A nanobody against the DDE domain of an Azospirillum transposase

The surface we are looking at was made up of a short helix, the proline-containing loop after it, and several neighbouring strands, with charged side chains scattered among greasy ones. It belonged to an Azospirillum protein containing an IS204/IS1001/IS1096/IS1165 transposase DDE domain, and the binder was a nanobody. All the structures and binding effects here were model predictions, so experiments might tell a different story.

The target sequence was: MPTSADTVLRLVRALPLPECAPPSVLGVDDWALRKGRSYGTILVDLKARRVVDLLPDRTAQTLTDWLNDRDTVTVIARDRSTEYARGSALGAPGAVQVADR

The starting nanobody was: QVQLVESGGGSVQAGGSLRLSCAASGSTSNIYIMGWFRQAPGKEREGVAALTSDGAVTYYANSVKGRFTVSLDNAKNTVYLQMNSLKPEDTALYYCAAIELYFDSYSGYLIEDYWGQGTQVTVSA

In silico complex, binder last:
């Protein structure tokens, strides 16, 4: 039986981010596999409506590290997670945070 | 709730061509990526080719670039893999895969993968 959420997630992450404009309006939310135990943070370019990345956990530190490498983000749309709030504030302190419900 | 049905595998001499098809049925509106993986005996499964459901982004493994072409017929929800200039190294069980991505207001984004049963491709010298 093919095991392959991890393999397919690796393929999603291999899709060519270099061909997309760097994100300016970033959605930050949870992802989970319906079959299995993997979960983490999904990052979406809300203007392009395209997945930018999948992070392996839901911690503020992982989000901070991702944002530190990317200075184009000016708006972060997120749920009311305290981890996402902290990660966004640390990693993109100049970005406006919009907490959705 | 997505079912994938593969066809087109078989045996061919080196240098030949095959075209694999994978039809998706069921609740297909949230499919984000469709693509092809392969697994040769004793080796890890590897991605071969894939594209986003809007057709805008494609991926090819380096070992198949220039020889294989992935395409999508959205009207039929069918992905194809045209395999040209086949080599014995391409011998493997080829799997179709689809990645569903949808937003649930309570759970956030849910990712689910669907796989076909695989179709054998055998390339003889």
């Amino acid at each position: 039986m093919p095991t392959s959420a991890d393999t397919v997630l690796r393929l999603v992450r291999a899709l060519p981010l270099p061909e997309c404009a760097p994100p300016s309006v970033l959605g930050v939310d949870d992802w989970a596999l319906r079959k299995g135990r993997s979960y983490g943070t999904i990052l979406v370019d809300l203007k392009a409506r395209r997945v930018v990345d999948l992070l392996p956990d839901r911690t503020a530190q992982t989000l901070t590290d991702w944002l530190n490498d990317r200075d184009t983000v000016t708006v972060i749309a997120r749920d009311r997670s305290t981890e996402y709030a902290r990660g966004s504030a640390l990693g993109a302190p100049g970005a406006v945070q919009v907490a959705d419900r | 709730q997505v079912q994938l049905v593969e066809s087109g595998g078989g045996s061919v001499q080196a240098g030949g061509s095959l075209r694999l098809s994978c039809a998706a049925s069921g609740s297909t509106s949230n499919i984000y990526i469709m693509g092809w993986f392969r697994q040769a005996p004793g080796k890890e499964r590897e991605g071969v080719a894939a594209l986003t459901s809007d057709g805008a982004v494609t991926y090819y493994a380096n070992s198949v670039k220039g020889r294989f072409t992935v395409s999508l017929d959205n009207a039929k929800n069918t992905v194809y893999l045209q395999m040209n200039s086949l080599k014995p190294e391409d011998t493997a069980l080829y799997y179709c895969a689809a990645i569903e991505l949808y937003f649930d207001s309570y759970s956030g984004y849910l990712i689910e993968d669907y796989w076909g049963q695989g179709t054998q491709v055998t390339v003889s010298a």

I number residues sequentially along each chain, without an antibody numbering scheme. A script chose the mutations, all in the binder, and each variant was built on the best design so far, which I call the working design. At the outset, the model could not place the nanobody on the target with confidence.

We began with Y109L in CDR3. What it did, basically, was reduce predicted binding. An aromatic side chain became a smaller aliphatic one, but neither version had a dependable pose, so contacts offered no explanation.

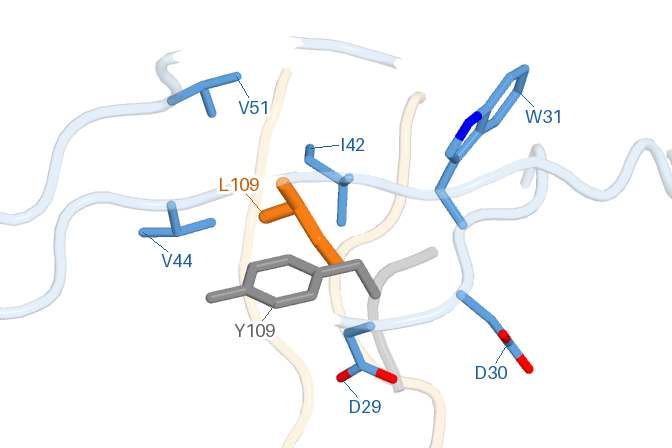
Y109L near target D29, D30, W31 and I42, with the old side chain gray, the new one orange and target residues blue. Here and below, any dashes link polar atoms that lie close in one sampled model; some don't hold up in repeat predictions, and the text doesn't count them.

Given S107G, also in CDR3, the binder was expected to bind the target worse. Glycine generally loosens a loop, though with the placement still uncertain I could not say whether that mattered.

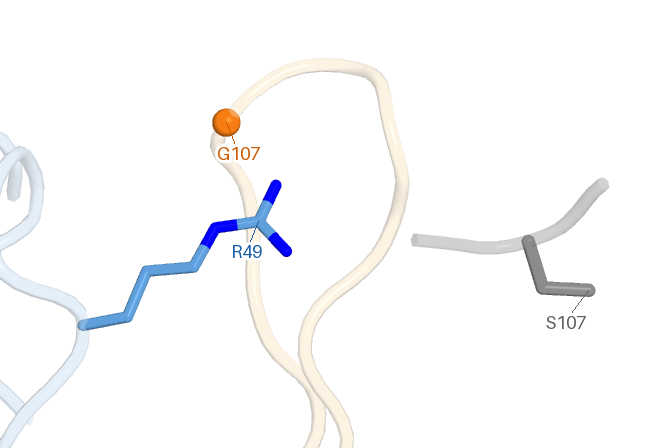
S107G near target R49, with the old binder laid onto the new pose.

Next came Y59F in CDR2, with L101T and Y109D in CDR3. Seemingly, this variant's modelled affinity was lower than the working design's. It lost a hydroxyl at one site and became more polar at the others, and again there was no reliable interface to inspect.

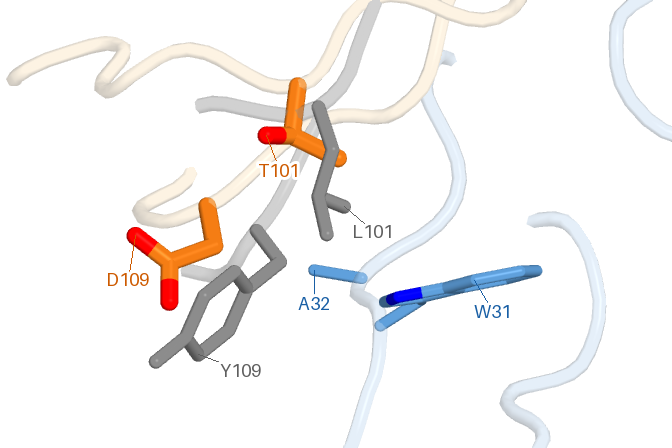
Y109D and L101T near target W31 and A32, with the old binder laid onto the new pose.

Here was my read on the prediction for I111E: probably a loss in affinity. A hydrophobic CDR3 residue became an acid, which is costly to bury, but without a settled pose that explanation remained a guess.

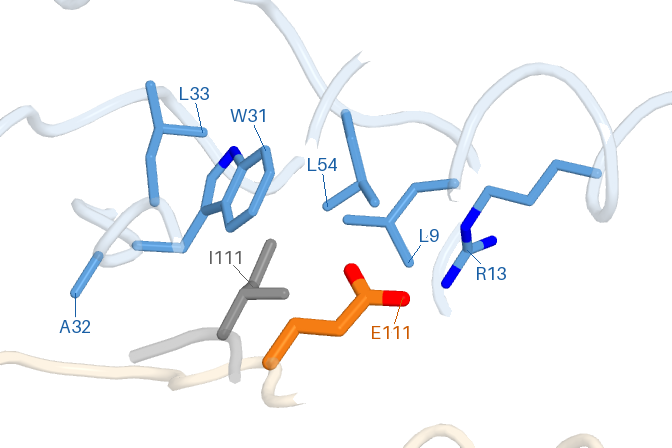
I111E with target L9, W31, L33 and L54.

The A56V variant was predicted to bind the target more tightly than the working design. A confident pose emerged, with the new CDR2 valine resting against target R50. Arginine has a hydrocarbon stem beneath its charged tip, and valine plausibly covered that stem better than alanine could. A56V was carried forward.

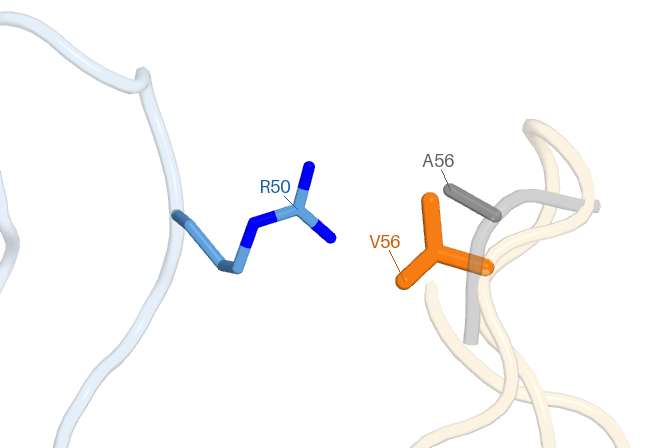
A56V beside target R50.

The computed effect of Y59L, F103Y and G108D together was negative. Binder Y59 had leaned on target A14, while binder F103 had grazed target D29, and binder G108 had grazed D29 and D30. Afterwards the pose was uncertain. Putting an acid beside those aspartates may have caused repulsion, although no mutation was tested separately.

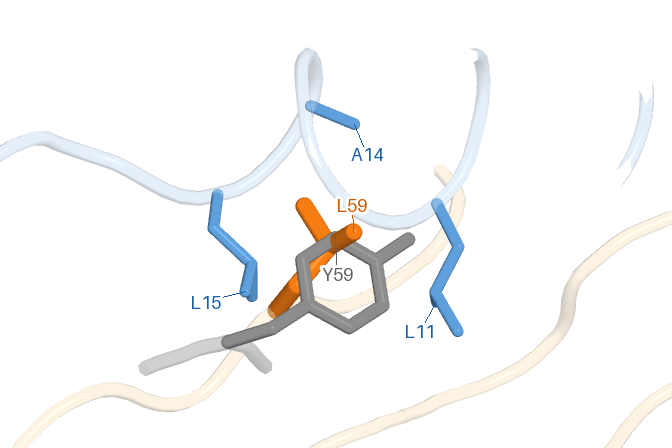
Y59L with target L11, A14 and L15.

What D113K did to this working design was weaken its predicted binding. The CDR3 aspartate had hydrogen-bonded to target T3 and lain against T3 and V8. Lysine cannot accept a hydrogen bond as aspartate does, which might explain why the model could no longer place the binder.

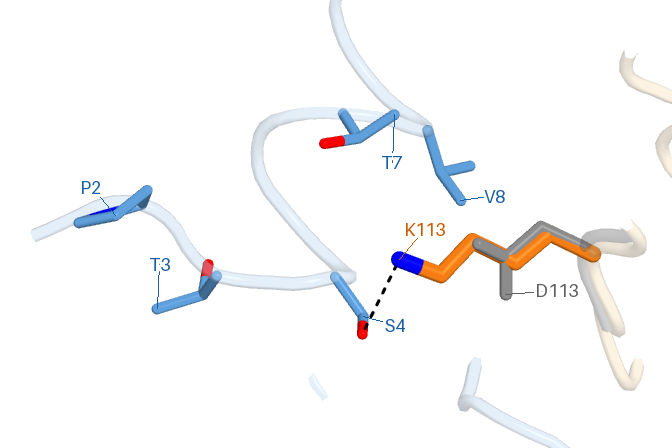
D113K with target T3, T7 and V8.

With V56A, Y109H and E112D, the binder was likely, by the model, to bind far worse. Binder V56 had covered target R50, and binder E112 had formed salt bridges with target R34 and K35. Binder Y109 had sat against target D29, W31 and I42, making backbone hydrogen bonds with D30 and A32. No trustworthy pose survived. Undoing the helpful valine probably contributed, but the other changes could have hurt too.

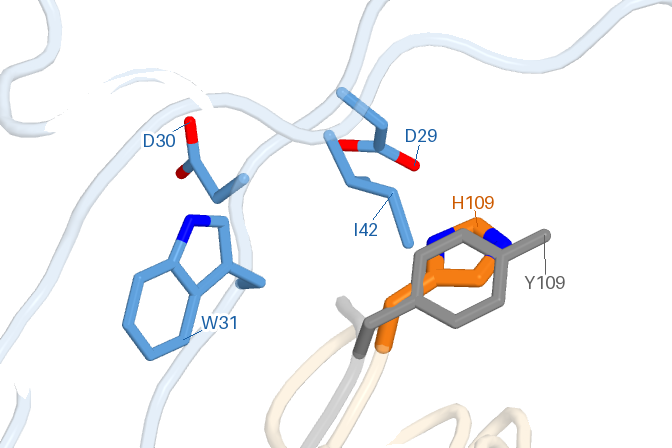
Y109H with target D29, D30, W31 and I42.

Then came Y32W in CDR1, with V57L and Y59G in CDR2. The modelled affinity seemed far higher than the working design's, and the pose shifted. Binder Y32 had touched target V51 and hydrogen-bonded to its backbone, whereas tryptophan spread across the hydrophobic V12, V51 and L54. Binder V57 had only brushed target L17, while leucine reached P18 and R50. Position 59 gave up target A14 and, as glycine, skimmed P16, L17 and P18.

Elsewhere, binder I33 moved from target V12 to L17, framework F37 moved from target T7 to A14 and L15, and binder I111 left target L33. A better hydrophobic fit along the helix and loop was a reasonable inference, though the credit belonged to the set. All three mutations were kept.

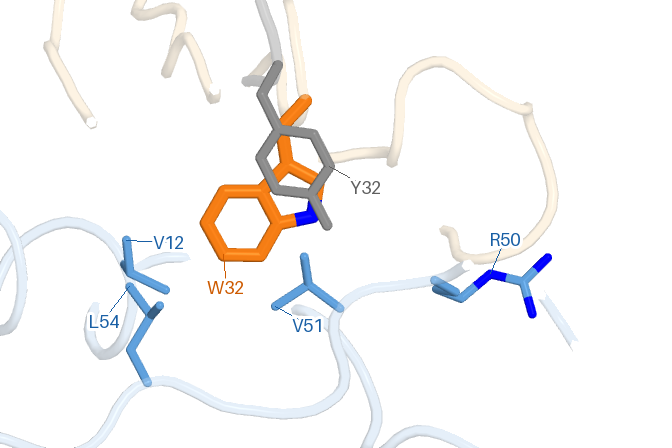
Y32W with target V12, R50, V51 and L54.

My read on A50K, L57A and L101F was probably a large loss in predicted affinity. Binder A50 had nestled against target L15 and L17, binder L57 against target P18 and R50, and binder L101 against target I42. The variant had no convincing pose. A long, charged lysine looked ill suited to a spot between leucines, and trimming binder L57 removed packing surface, but their shares could not be separated.

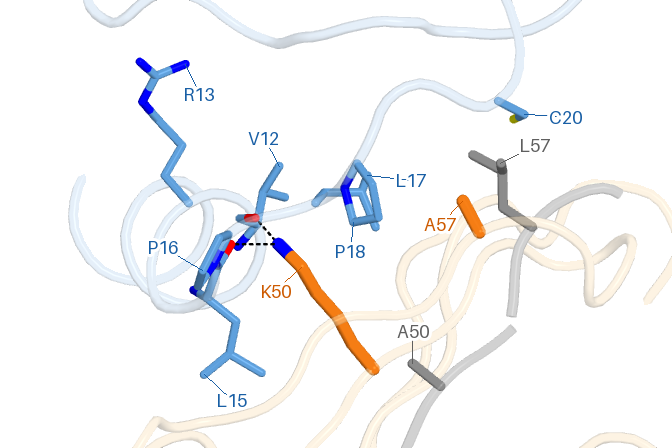
A50K and L57A with target L15, P16, L17 and P18.

D113K came up again, and this variant was expected to bind more tightly than the working design. In the shifted pose, the aspartate had merely touched target L11, with no hydrogen bond to T3 left to lose. Lysine lay along target T7, V8 and L11, presumably using its long stem to cover the helix. So the same mutation had opposite predicted effects in different surroundings. This time it stayed.

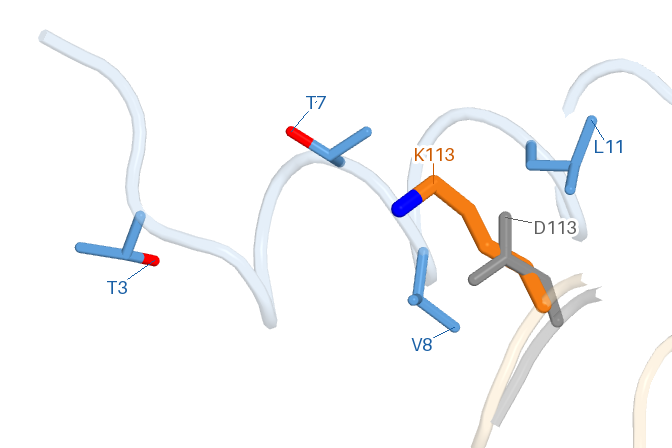
D113K with target T3, T7, V8 and L11.

The effect of I99Y, E100W and Y109M on computed binding was strongly negative. Binder I99 had rested on target L11 and V12, binder E100 had paired with target R34, and binder Y109 had held its place by target D29, W31 and I42. With all three CDR3 sites changed, the placement became unreliable, and no single culprit could be identified.

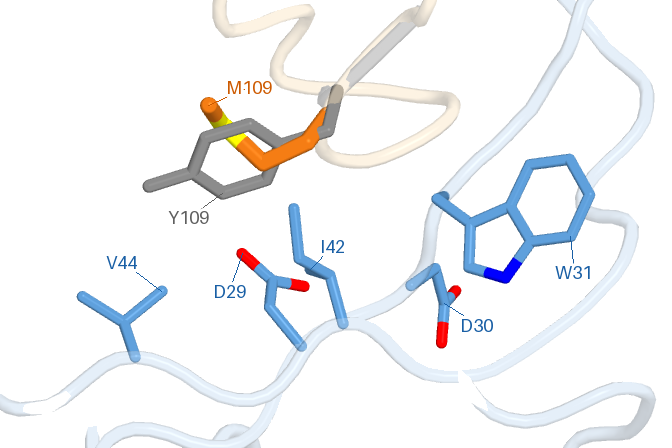
Y109M with target D29, D30, W31, I42 and V44.

What G59Y, Y109H and K113V did was cut predicted binding sharply. The restored tyrosine at binder position 59 lay on target L11 and A14, away from the loop that glycine had skimmed. Binder H109 hydrogen-bonded to target D29 but lost W31, and binder V113 touched target T3 in place of T7, V8 and L11. The pose moved, pulling binder I33 off target L17 and binder F37 off target A14 and L15. New contacts, including binder I33 with target L15, apparently did not compensate.

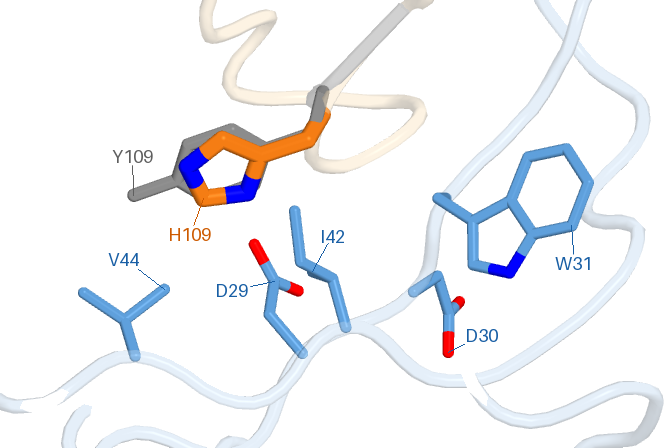
Y109H with target D29, D30, W31, I42 and V44.

Given Y109N alone, the binder was expected to bind about as well as before. Asparagine lost the tyrosine's contact with target I42, but still touched W31 and kept the backbone hydrogen bond with A32. It added hydrogen bonds to target D29 and the backbone of D30, so polar bonding seemed to make up for lost packing. The working design kept its tyrosine.

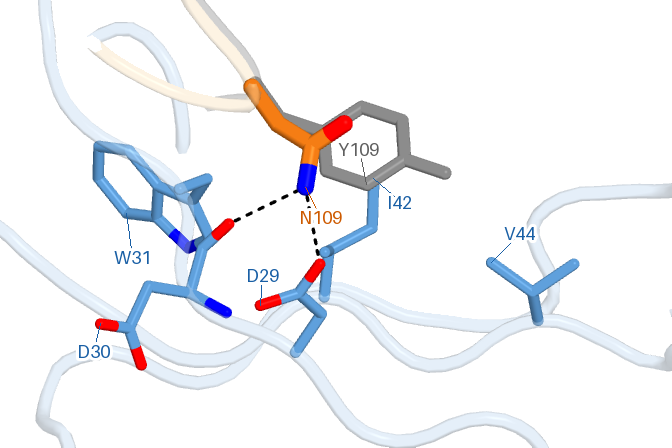
Y109N with target D29, D30, W31, I42 and V44.

For G35Y, L57I and L101G, the modelled affinity was seemingly far lower. Binder G35, in CDR1, had just reached target L15, binder L57 had covered target P18, and binder L101 had covered target I42. The pose was now in doubt. The added ring may have crowded the interface, or the new glycine may have left a gap.

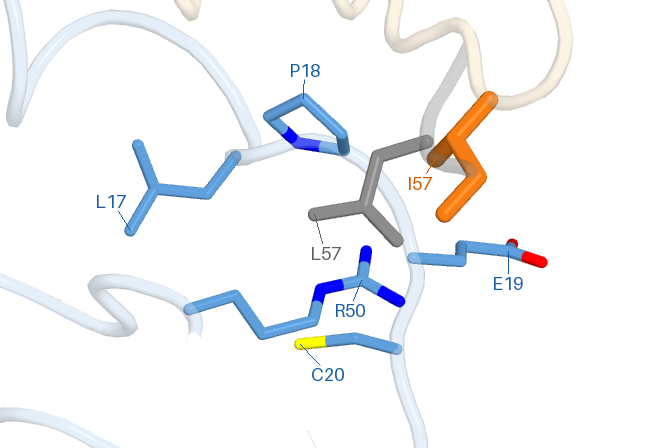
L57I with target L17, P18, E19, C20 and R50.

I read the prediction for D54L, L101F and Y109T as a probable large drop in affinity. Binder D54 had formed a salt bridge with target R50, whereas leucine found no stable partner. Binder F101 moved from target I42 to V51, and binder T109 kept target W31 and the A32 backbone bond but lost D29 and I42. Binder Y102 gained a hydrogen bond to target R34, yet binder E100 lost its salt bridge there, and binder A50 and V56 lost target L17 and R50, respectively. Releasing both R50 and I42 plausibly contributed.

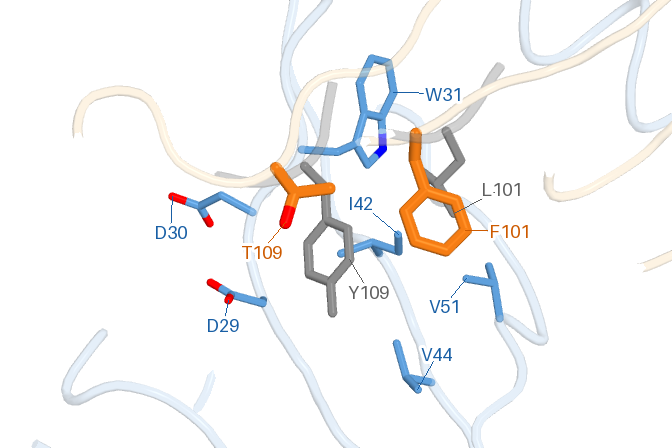
Y109T and L101F with target D29, W31, I42 and V51.

The Y109R variant was predicted to bind much less tightly than the working design. The tyrosine had fitted against target D29, W31 and I42, and arginine left no credible pose. The nearby aspartates might have seemed inviting, but a long, charged side chain perhaps could not settle into this partly hydrophobic site as tyrosine or asparagine had.

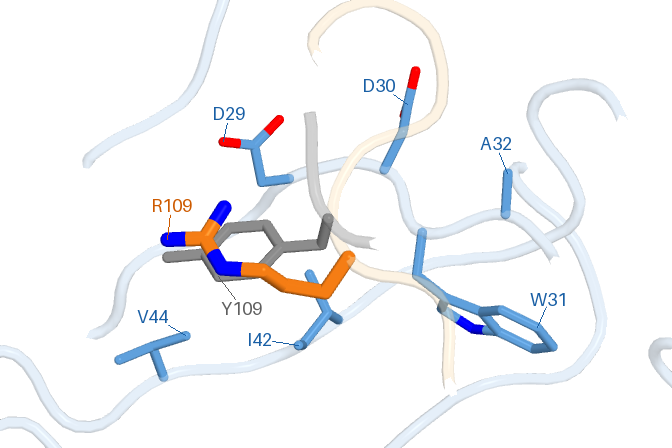
Y109R with target D29, D30, W31 and I42, the variant laid onto the earlier design's pose.

The computed effect of E100W, S107V and I111L was positive. Binder position 100 exchanged its salt bridge with target R34 for tryptophan packing, a pairing that often suits arginine. Binder L111 kept the isoleucine's contacts with target W31 and L54 and its backbone bonds with A32 and R34, and it also reached V8. Binder position 107 had no consistent contact either way, while binder W32 picked up target V12 again. Broader packing may have explained the gain, and all three mutations were retained. E100W had also appeared in a losing set, so its own contribution stayed unresolved.

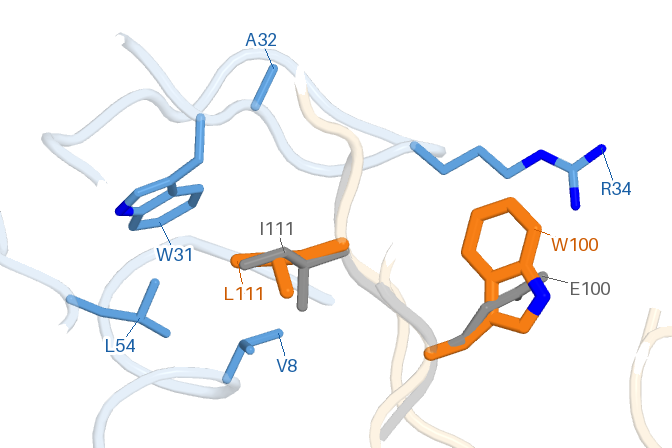
I111L and E100W with target V8, W31, A32, R34 and L54.

What D54E, L101Y and Y114N did was greatly reduce predicted binding. Binder E54 kept the charge but only grazed target R50, without the aspartate's salt bridge. Binder Y101 left target I42 for V51, and position 114 lost its faint contact with target R34. As the pose shifted, binder T52 gained target P18, but binder A50, V56 and W100 lost target L17, R50 and R34, respectively. I suspected that side-chain length and shape mattered here as well as charge.

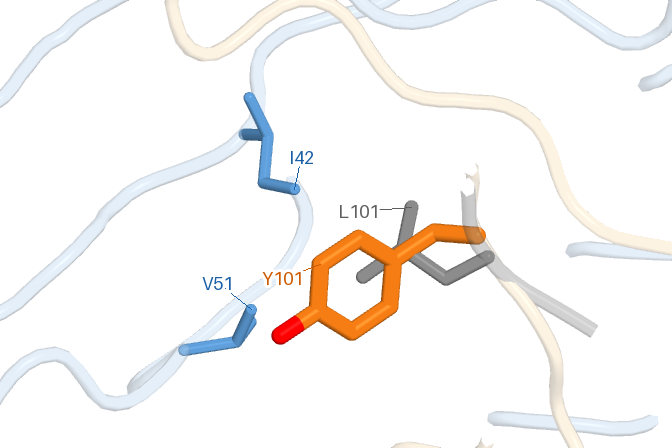
L101Y with target I42 and V51.

The best design overall therefore carried Y32W, A56V, V57L, Y59G, E100W, S107V, I111L and D113K. It had a confident modelled interface and was predicted to bind far better than the start.

Its sequence was: QVQLVESGGGSVQAGGSLRLSCAASGSTSNIWIMGWFRQAPGKEREGVAALTSDGVLTGYANSVKGRFTVSLDNAKNTVYLQMNSLKPEDTALYYCAAIWLYFDSYVGYLLEKYWGQGTQVTVSA

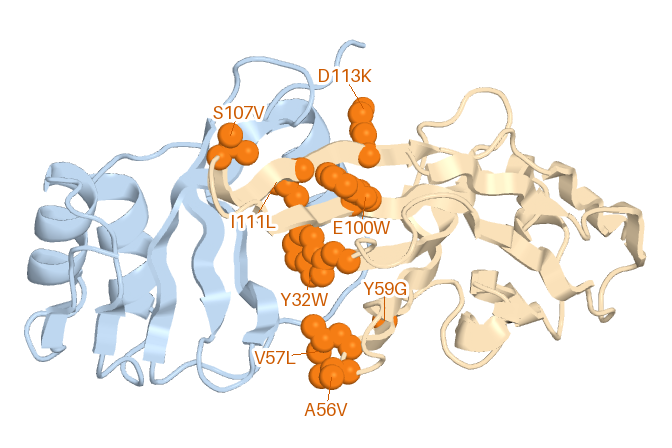
The final complex, with the target pale blue, the binder pale orange and side chains that differ from the start shown as orange spheres.

So what did this target want? The predictions favored hydrophobic cover along its helix and loop. Binder W32 spanned target V12, V51 and L54, while binder F37, I99, W115 and the long K113 covered the helix. A small binder A50, with I33 and L57, fitted the stretch from target L15 to P18, and binder Y60 bonded to the backbone of target P16.

At the strand edge, the predictions favored backbone pairing of binder positions 109 and 111 with target A32 and R34. Position 109 took tyrosine or asparagine about equally well, and position 111 carried a branched hydrophobic residue against target W31 and L54. Each of the target's interface arginines was met by an acid plus packing: R50 by binder D54 and V56, and R34 by binder E112, W100 and L110.

The clearest thing to avoid was arginine at binder position 109. More tentatively, because they came in combinations, the predictions disfavored replacing binder D54, moving binder L101 off target I42, and adding bulk at binder positions 35, 50 or 59. And they favored lysine at binder position 113 only once the pose let it lie along the helix.